A nanobody against a Spirosoma response regulator

The starting design is a 112-residue nanobody, modelled against a response regulator from Spirosoma, and it sits with both its CDR loops and part of its framework against the target. All the structures and effects on binding here come from prediction, so they are plausible estimates rather than measurements.

The target sequence: MKVPAGSQTIVYIDSDHDDHFLIGTLFNEIAPERPVRYFSSAEPALAYLRQSEQQPFIILCEVMLRGMSGLELRETIQADEQLVKRCIPFIFMSNPVTQHLIEKAFGLTVQGFFEKSASRQQQKQELELIFKYWQTSYHPNRT

The starting nanobody, numbered straight along its chain: EVQLVESGGGLVQAGGSLRLSCVASGINISNNHMAWYRQPPGNERDWVATIGQDEILYADSVKGRFTVSRDNAKNTLYLQMNSLEPEDTATYYCWDEDNRIWGQGTLVTVSS

Backbone model:
Amino acid sequence: MKVPAGSQTIVYIDSDHDDHFLIGTLFNEIAPERPVRYFSSAEPALAYLRQSEQQPFIILCEVMLRGMSGLELRETIQADEQLVKRCIPFIFMSNPVTQHLIEKAFGLTVQGFFEKSASRQQQKQELELIFKYWQTSYHPNRT
Amino acid sequence: EVQLVESGGGLVQAGGSLRLSCVASGINISNNHMAWYRQPPGNERDWVATIGQDEILYADSVKGRFTVSRDNAKNTLYLQMNSLEPEDTATYYCWDEDNRIWGQGTLVTVSS
């Protein structure tokens, strides 16, 4: 067992409520034991990260959000010493994807950038790769 | 019919208090992530507070002054607003994040 019980929650941040439903069905197939916390904007997600006692397993975030963008959220996390120390994997899932967005995201040291696939099967395969990697790798977010 | 109905808004002096209510009908909100948002005049809707099963979260601008709570027996969400400032003037909306339903809003005006 490489992931402690305390790092179980998937945090999913996306302003598109239809995307919440669709990806939720994939989370149920891939990791039914993991709770999911959905956010429609970055500000309550940031408050959750700062105020909640739970330690997330992973953050999956859309770049384009209403209000504070996903990039601005990542910048805010990087500037917050208490949040950065928690070492929660932060991965963008977005559509469309441009070279400029990828470069900005990796300049903020995110742990991945994936395109939201039109195919449910392709998106499932991507999520399986992401979850397998973070479930099996040794990383600081394992307490 | 599924509805969220806010009430309790009004005119209050700076430093005063108000309690807003949001009564849900047609759905049970007891296990849902429920939130308050506010829309100041001429501005976009801003997040204020969220209450879920295991969490209560506040925007920095209201932390320490506002308290969100709910009464499951009455299927009602509350926002207690203390130490009100003119910047708190807005229409306040109830939001059920799980069912994706907005209320119609209740106006709060804080005079200086």

The target's strand residue Arg37 is held by His33 of CDR1, which packs and hydrogen-bonds against it, and by a salt bridge from Glu55 of CDR2. Alongside runs a target helix, where framework Trp47 covers Glu43, Pro44 and Ala47, and CDR2's Leu57 covers Ala47, Tyr48 and Gln51. In CDR3, Trp95 and Arg100 lie against the target's His17, and Arg100 also pairs with its Asp18. Each mutant is compared with its parent, the best design up to that point.

Should W95H be made in CDR3, recognition of the target is predicted to improve. The tryptophan packs on the target's His17, whereas the smaller histidine hydrogen-bonds to Ser40 in a target loop. The nanobody also resettles: framework Glu44 bonds to the backbone of target Gly67, Arg100 reaches target His20, and the backbone bond to target Gln51 passes from Tyr58 to Ile56. A compact polar ring probably suits this spot better than a bulky indole. The mutant becomes the parent.

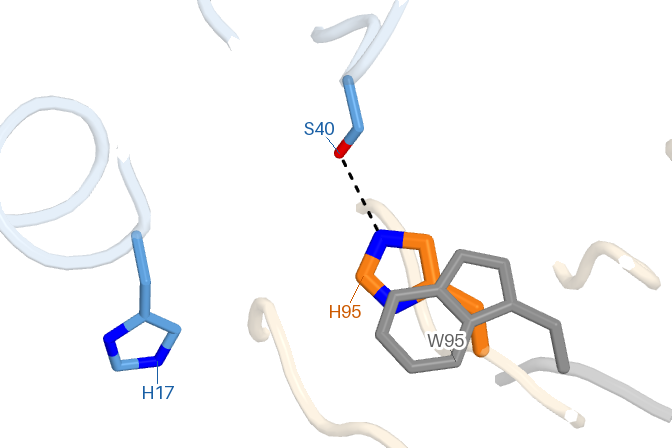
W95H beside target His17 and Ser40, with the old side chain gray, the new one orange and target residues blue. These views use one predicted model apiece and draw its polar contacts as dashes; the description keeps to bonds found in a majority of the models.

E97D, also in CDR3, is a large predicted loss for binding. In the parent, Glu97 forms a salt bridge with the target's Arg37. Aspartate has the same charge but is a methylene shorter, and it only grazes Arg37 and Tyr38. The pose moves, and the nanobody's Tyr37, Glu44 and Ile56 lose their hydrogen bonds to Ser41, Gly67 and Gln51. Charge seems of little use without the reach to deliver it.

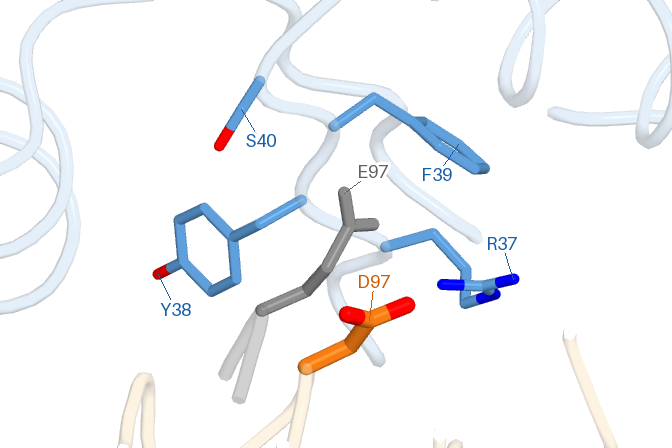
E97D with target Arg37, Tyr38, Phe39 and Ser40.

With R100S, predicted affinity decreases. The parent's Arg100 stretches from CDR3 to hydrogen-bond with the backbone of target Asp14 and with His20, on which it also packs. Serine only rests against target His17, and the Ile56 bond to Gln51 goes too. So small a side chain probably leaves too much of this patch uncovered.

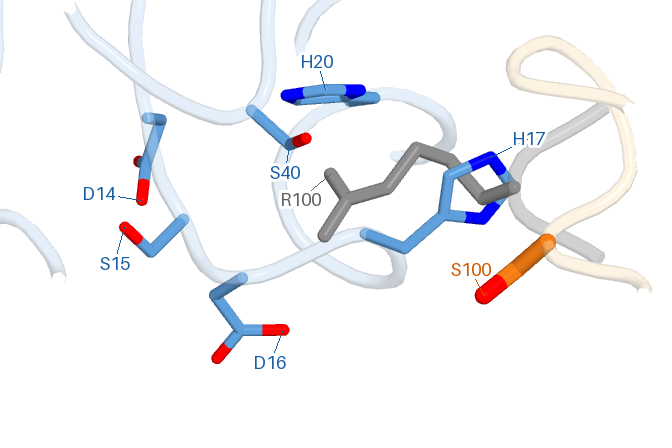
R100S with target Asp14, Ser15, Asp16, His17, His20 and Ser40.

The computed verdict on E97S is sharply reduced binding. Serine has neither the length nor the charge that lets Glu97 pair with the target's Arg37. The mutant finds no reliable placement on the target, so there are no new contacts to interpret.

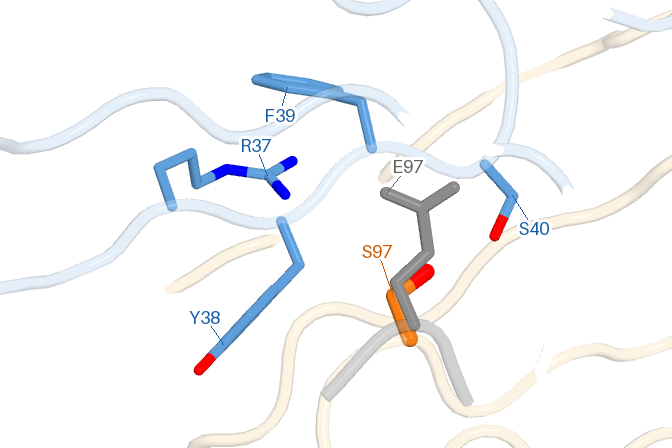
E97S, laid onto the parent's pose, with target Arg37, Tyr38, Phe39 and Ser40.

The nanobody with H33Y is expected to bind far more weakly than its parent. In CDR1, His33 both lies against the target's Arg37 and hydrogen-bonds to it. Tyrosine is longer and carries its polar group further out, so it may not fit the same space. That remains a guess, because the mutant's pose is too uncertain to read.

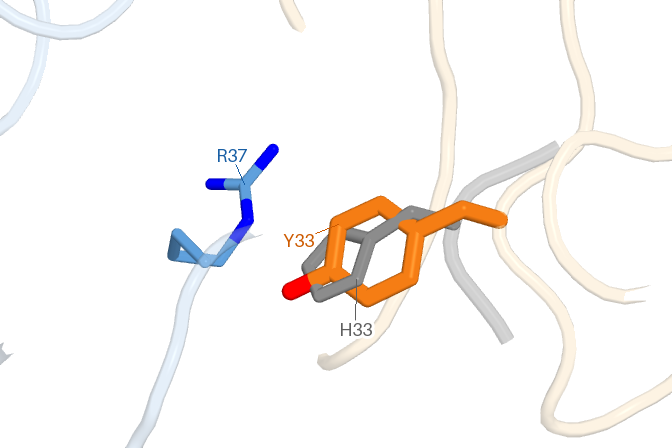
H33Y next to target Arg37.

E97Q appears strongly detrimental to predicted binding. Glutamine is nearly the same size and shape as glutamate, but its neutral amide cannot make the salt bridge to target Arg37, and no trustworthy complex emerges. Taken with the aspartate and serine mutants, this suggests that position 97 needs length and a carboxylate together.

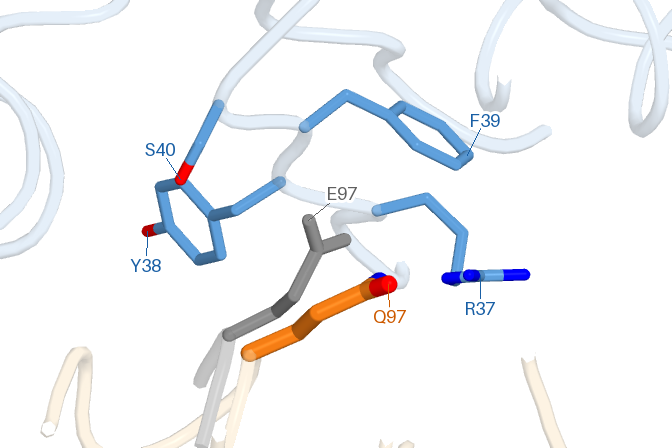
E97Q with target Arg37, Tyr38, Phe39 and Ser40.

Should H95N be made, modelled recognition deteriorates. Asparagine can sometimes stand in for a histidine's hydrogen bonding, but here it drops the bond to target Ser40 and makes no lasting contact. The bonds from the nanobody's Tyr37, Glu44 and Ile56 disappear as well, hinting that His95 helps seat the wider interface.

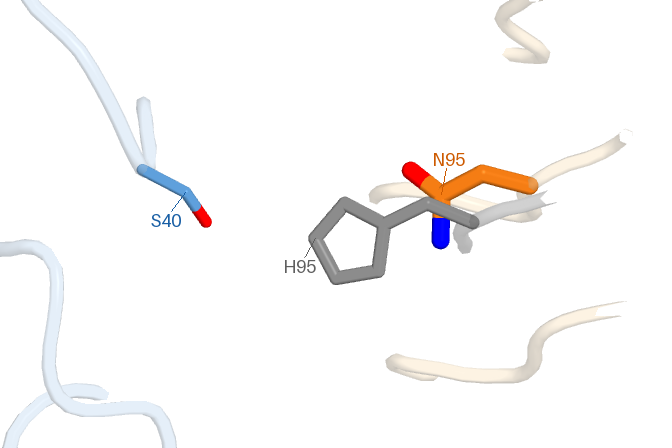
H95N near target Ser40.

L57Y, in CDR2, is predicted to be about neutral for binding. Tyrosine packs on the same helical residues of the target as leucine does, Ala47, Tyr48 and Gln51, although neighbouring Ile56 loses its backbone bond to Gln51. The surface evidently has room for an aromatic ring without rewarding it. The parent keeps Leu57.

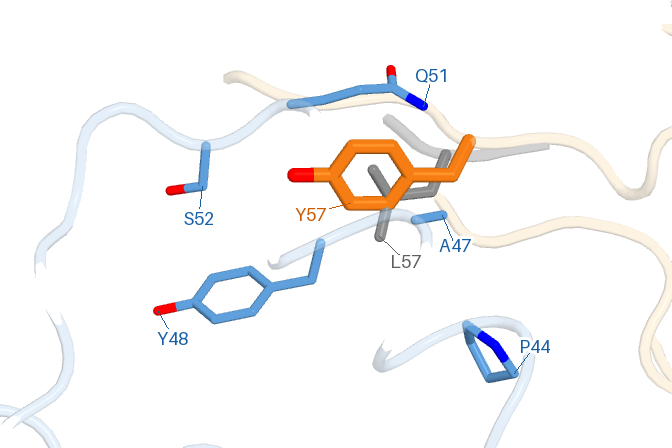
L57Y against target Pro44, Ala47, Tyr48, Gln51 and Ser52.

With E55D, predicted affinity increases. This CDR2 position keeps its salt bridge to target Arg37 with the shorter acid, and the visible difference is in CDR3. There Glu97 gives up its own bridge to Arg37, packs on target Phe39 and hydrogen-bonds to Ser40. The benefit may come from that rearrangement, or from aspartate having less flexibility to lose on binding. The change is carried forward alongside His95.

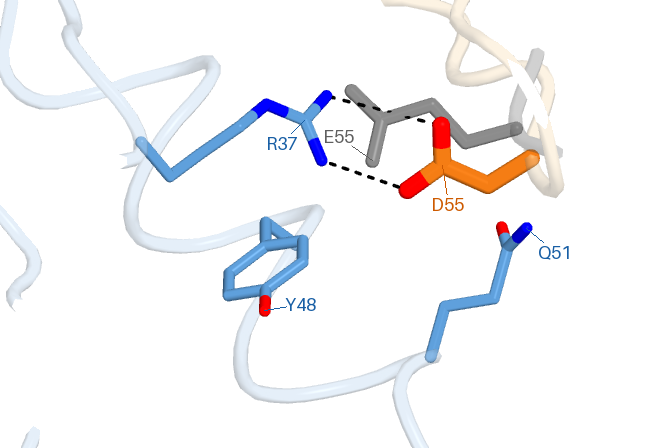
E55D with target Arg37, Tyr48 and Gln51.

The prediction for H95Y is greatly reduced binding. Tyrosine loses the histidine's bond to target Ser40 and finds no stable contact in its place. The nanobody shifts, Tyr37 and Ile56 let go of Ser41 and Gln51, and Glu97 comes off Phe39. As with the original tryptophan, the larger ring is probably an awkward fit.

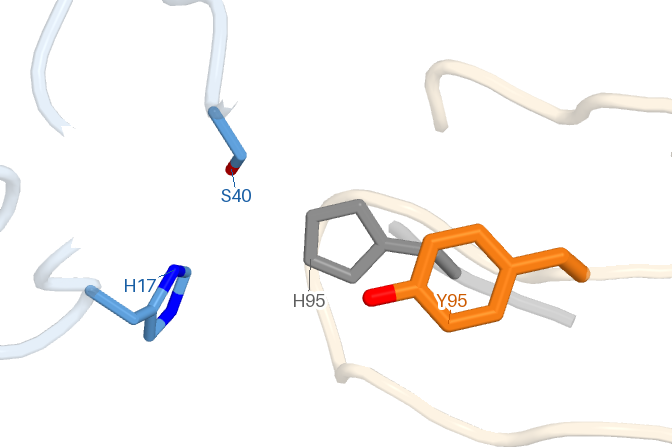
H95Y with target His17 and Ser40.

The nanobody with R100F is expected to bind more strongly than its parent. Arginine packs on target His17 and His20 and hydrogen-bonds to Asp14 and His17. Phenylalanine gives up those bonds but spreads over Ser15, Asp16, His17 and His20, while the backbones of the nanobody's Glu97 and Asp98 gain hydrogen bonds to His20. Polar as this patch is, histidine rings offer flat faces, and a rigid aromatic seems to cover them well. This mutant is the new parent.

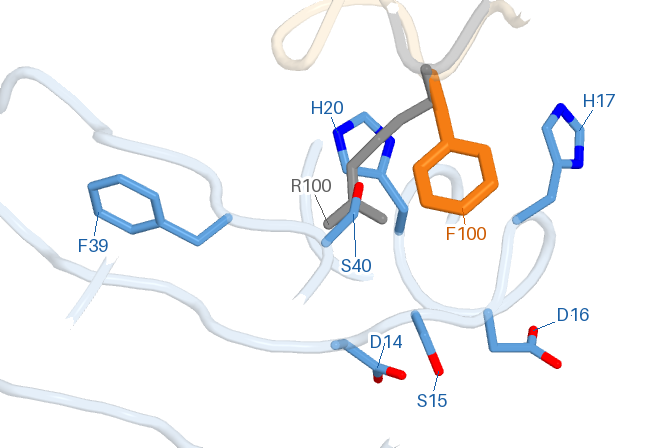
R100F with target Asp14, Ser15, Asp16, His17, His20, Phe39 and Ser40.

F100Q appears detrimental to predicted binding. Glutamine still packs on target His17 and His20, and it hydrogen-bonds to both and to Ser40. But it leaves Ser15 and Asp16 uncovered, and the backbone bonds from Glu97 and Asp98 to His20 are lost. Broad packing, and the loop arrangement that comes with it, seem worth more here than polar contacts from position 100 itself.

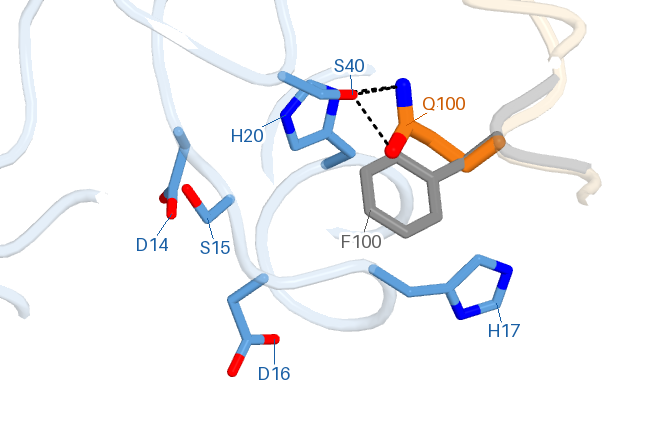
F100Q with target Asp14, Ser15, Asp16, His17, His20 and Ser40.

Should E97D be made in this newer parent, predicted recognition deteriorates badly. Glu97 now packs on target Phe39 and Ser40, bonds to both the side chain and backbone of Ser40, and uses its own backbone to hold His20. Aspartate sustains none of this, and the bonds from the nanobody's Tyr37, Ile56 and His95 go with it. Glutamate's reach therefore seems to matter even when Arg37 is no longer its partner.

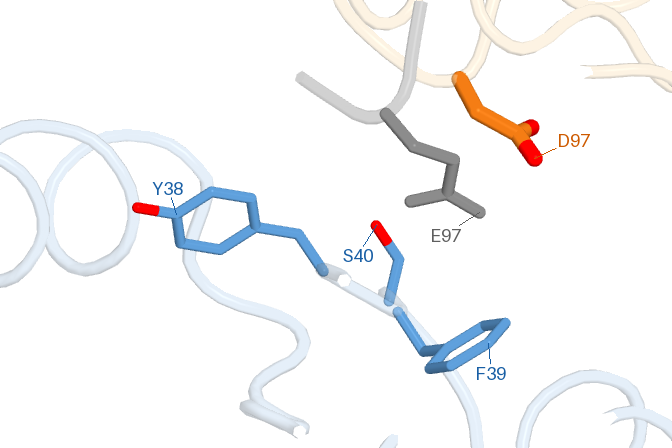
E97D with target Tyr38, Phe39 and Ser40.

N99D is essentially binding-neutral in the prediction. Asparagine and aspartate alike only brush the target's His20, so this CDR3 position is probably too peripheral for the added charge to count. Asn99 stays.

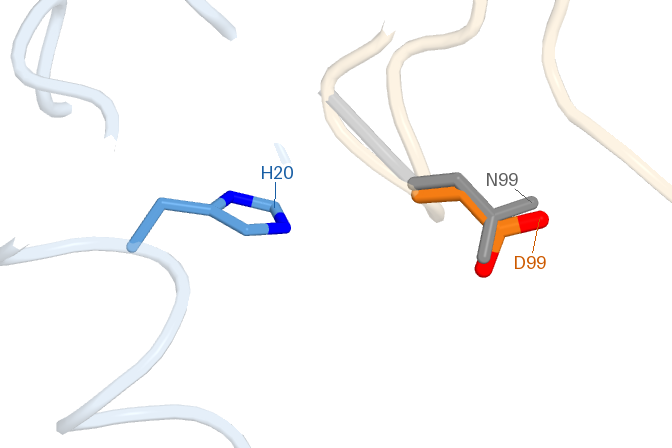
N99D near target His20.

With H95Q, expected affinity falls steeply. Glutamine preserves the hydrogen bond to target Ser40, and the only contact lost is the packing of the nanobody's Glu97 on Phe39. That hardly explains so large a drop. It does suggest that the bond alone is not enough, and that the shape or rigidity of the histidine ring matters too.

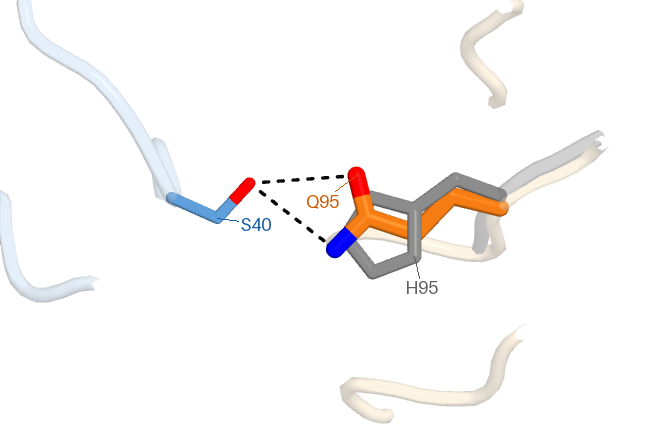
H95Q near target Ser40.

The best design overall carries E55D, W95H and R100F. It has a confidently modelled interface and is predicted to bind far better than the starting nanobody.

Its sequence: EVQLVESGGGLVQAGGSLRLSCVASGINISNNHMAWYRQPPGNERDWVATIGQDDILYADSVKGRFTVSRDNAKNTLYLQMNSLEPEDTATYYCHDEDNFIWGQGTLVTVSS

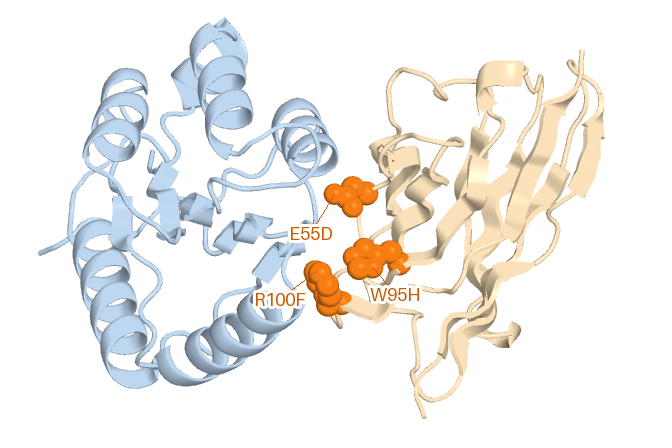
The final complex, with the target pale blue, the nanobody pale orange and the side chains that differ from the start as orange spheres.

The predictions favor a binder whose CDR3 fits closely around the target's Phe39 and Ser40, with histidine at 95 and glutamate at 97. At 100 they favor a flat hydrophobic ring over target Ser15, Asp16, His17 and His20. The target's Arg37 is best met by His33 and an acid at 55, preferably aspartate. Its helix from Glu43 to Gln51 takes hydrophobic packing from Trp47 and from leucine or tyrosine at 57, while hydrogen bonds from the nanobody's Tyr37, Glu44 and Ile56 backbone complete the interface.

The predictions weigh against shortening or neutralizing Glu97, putting a larger ring or an amide at 95, using tyrosine at 33, or placing serine or glutamine at 100. Positions 57 and 99 tolerate the changes tried, but at 95 and 97 even a conservative substitution is expected to weaken binding.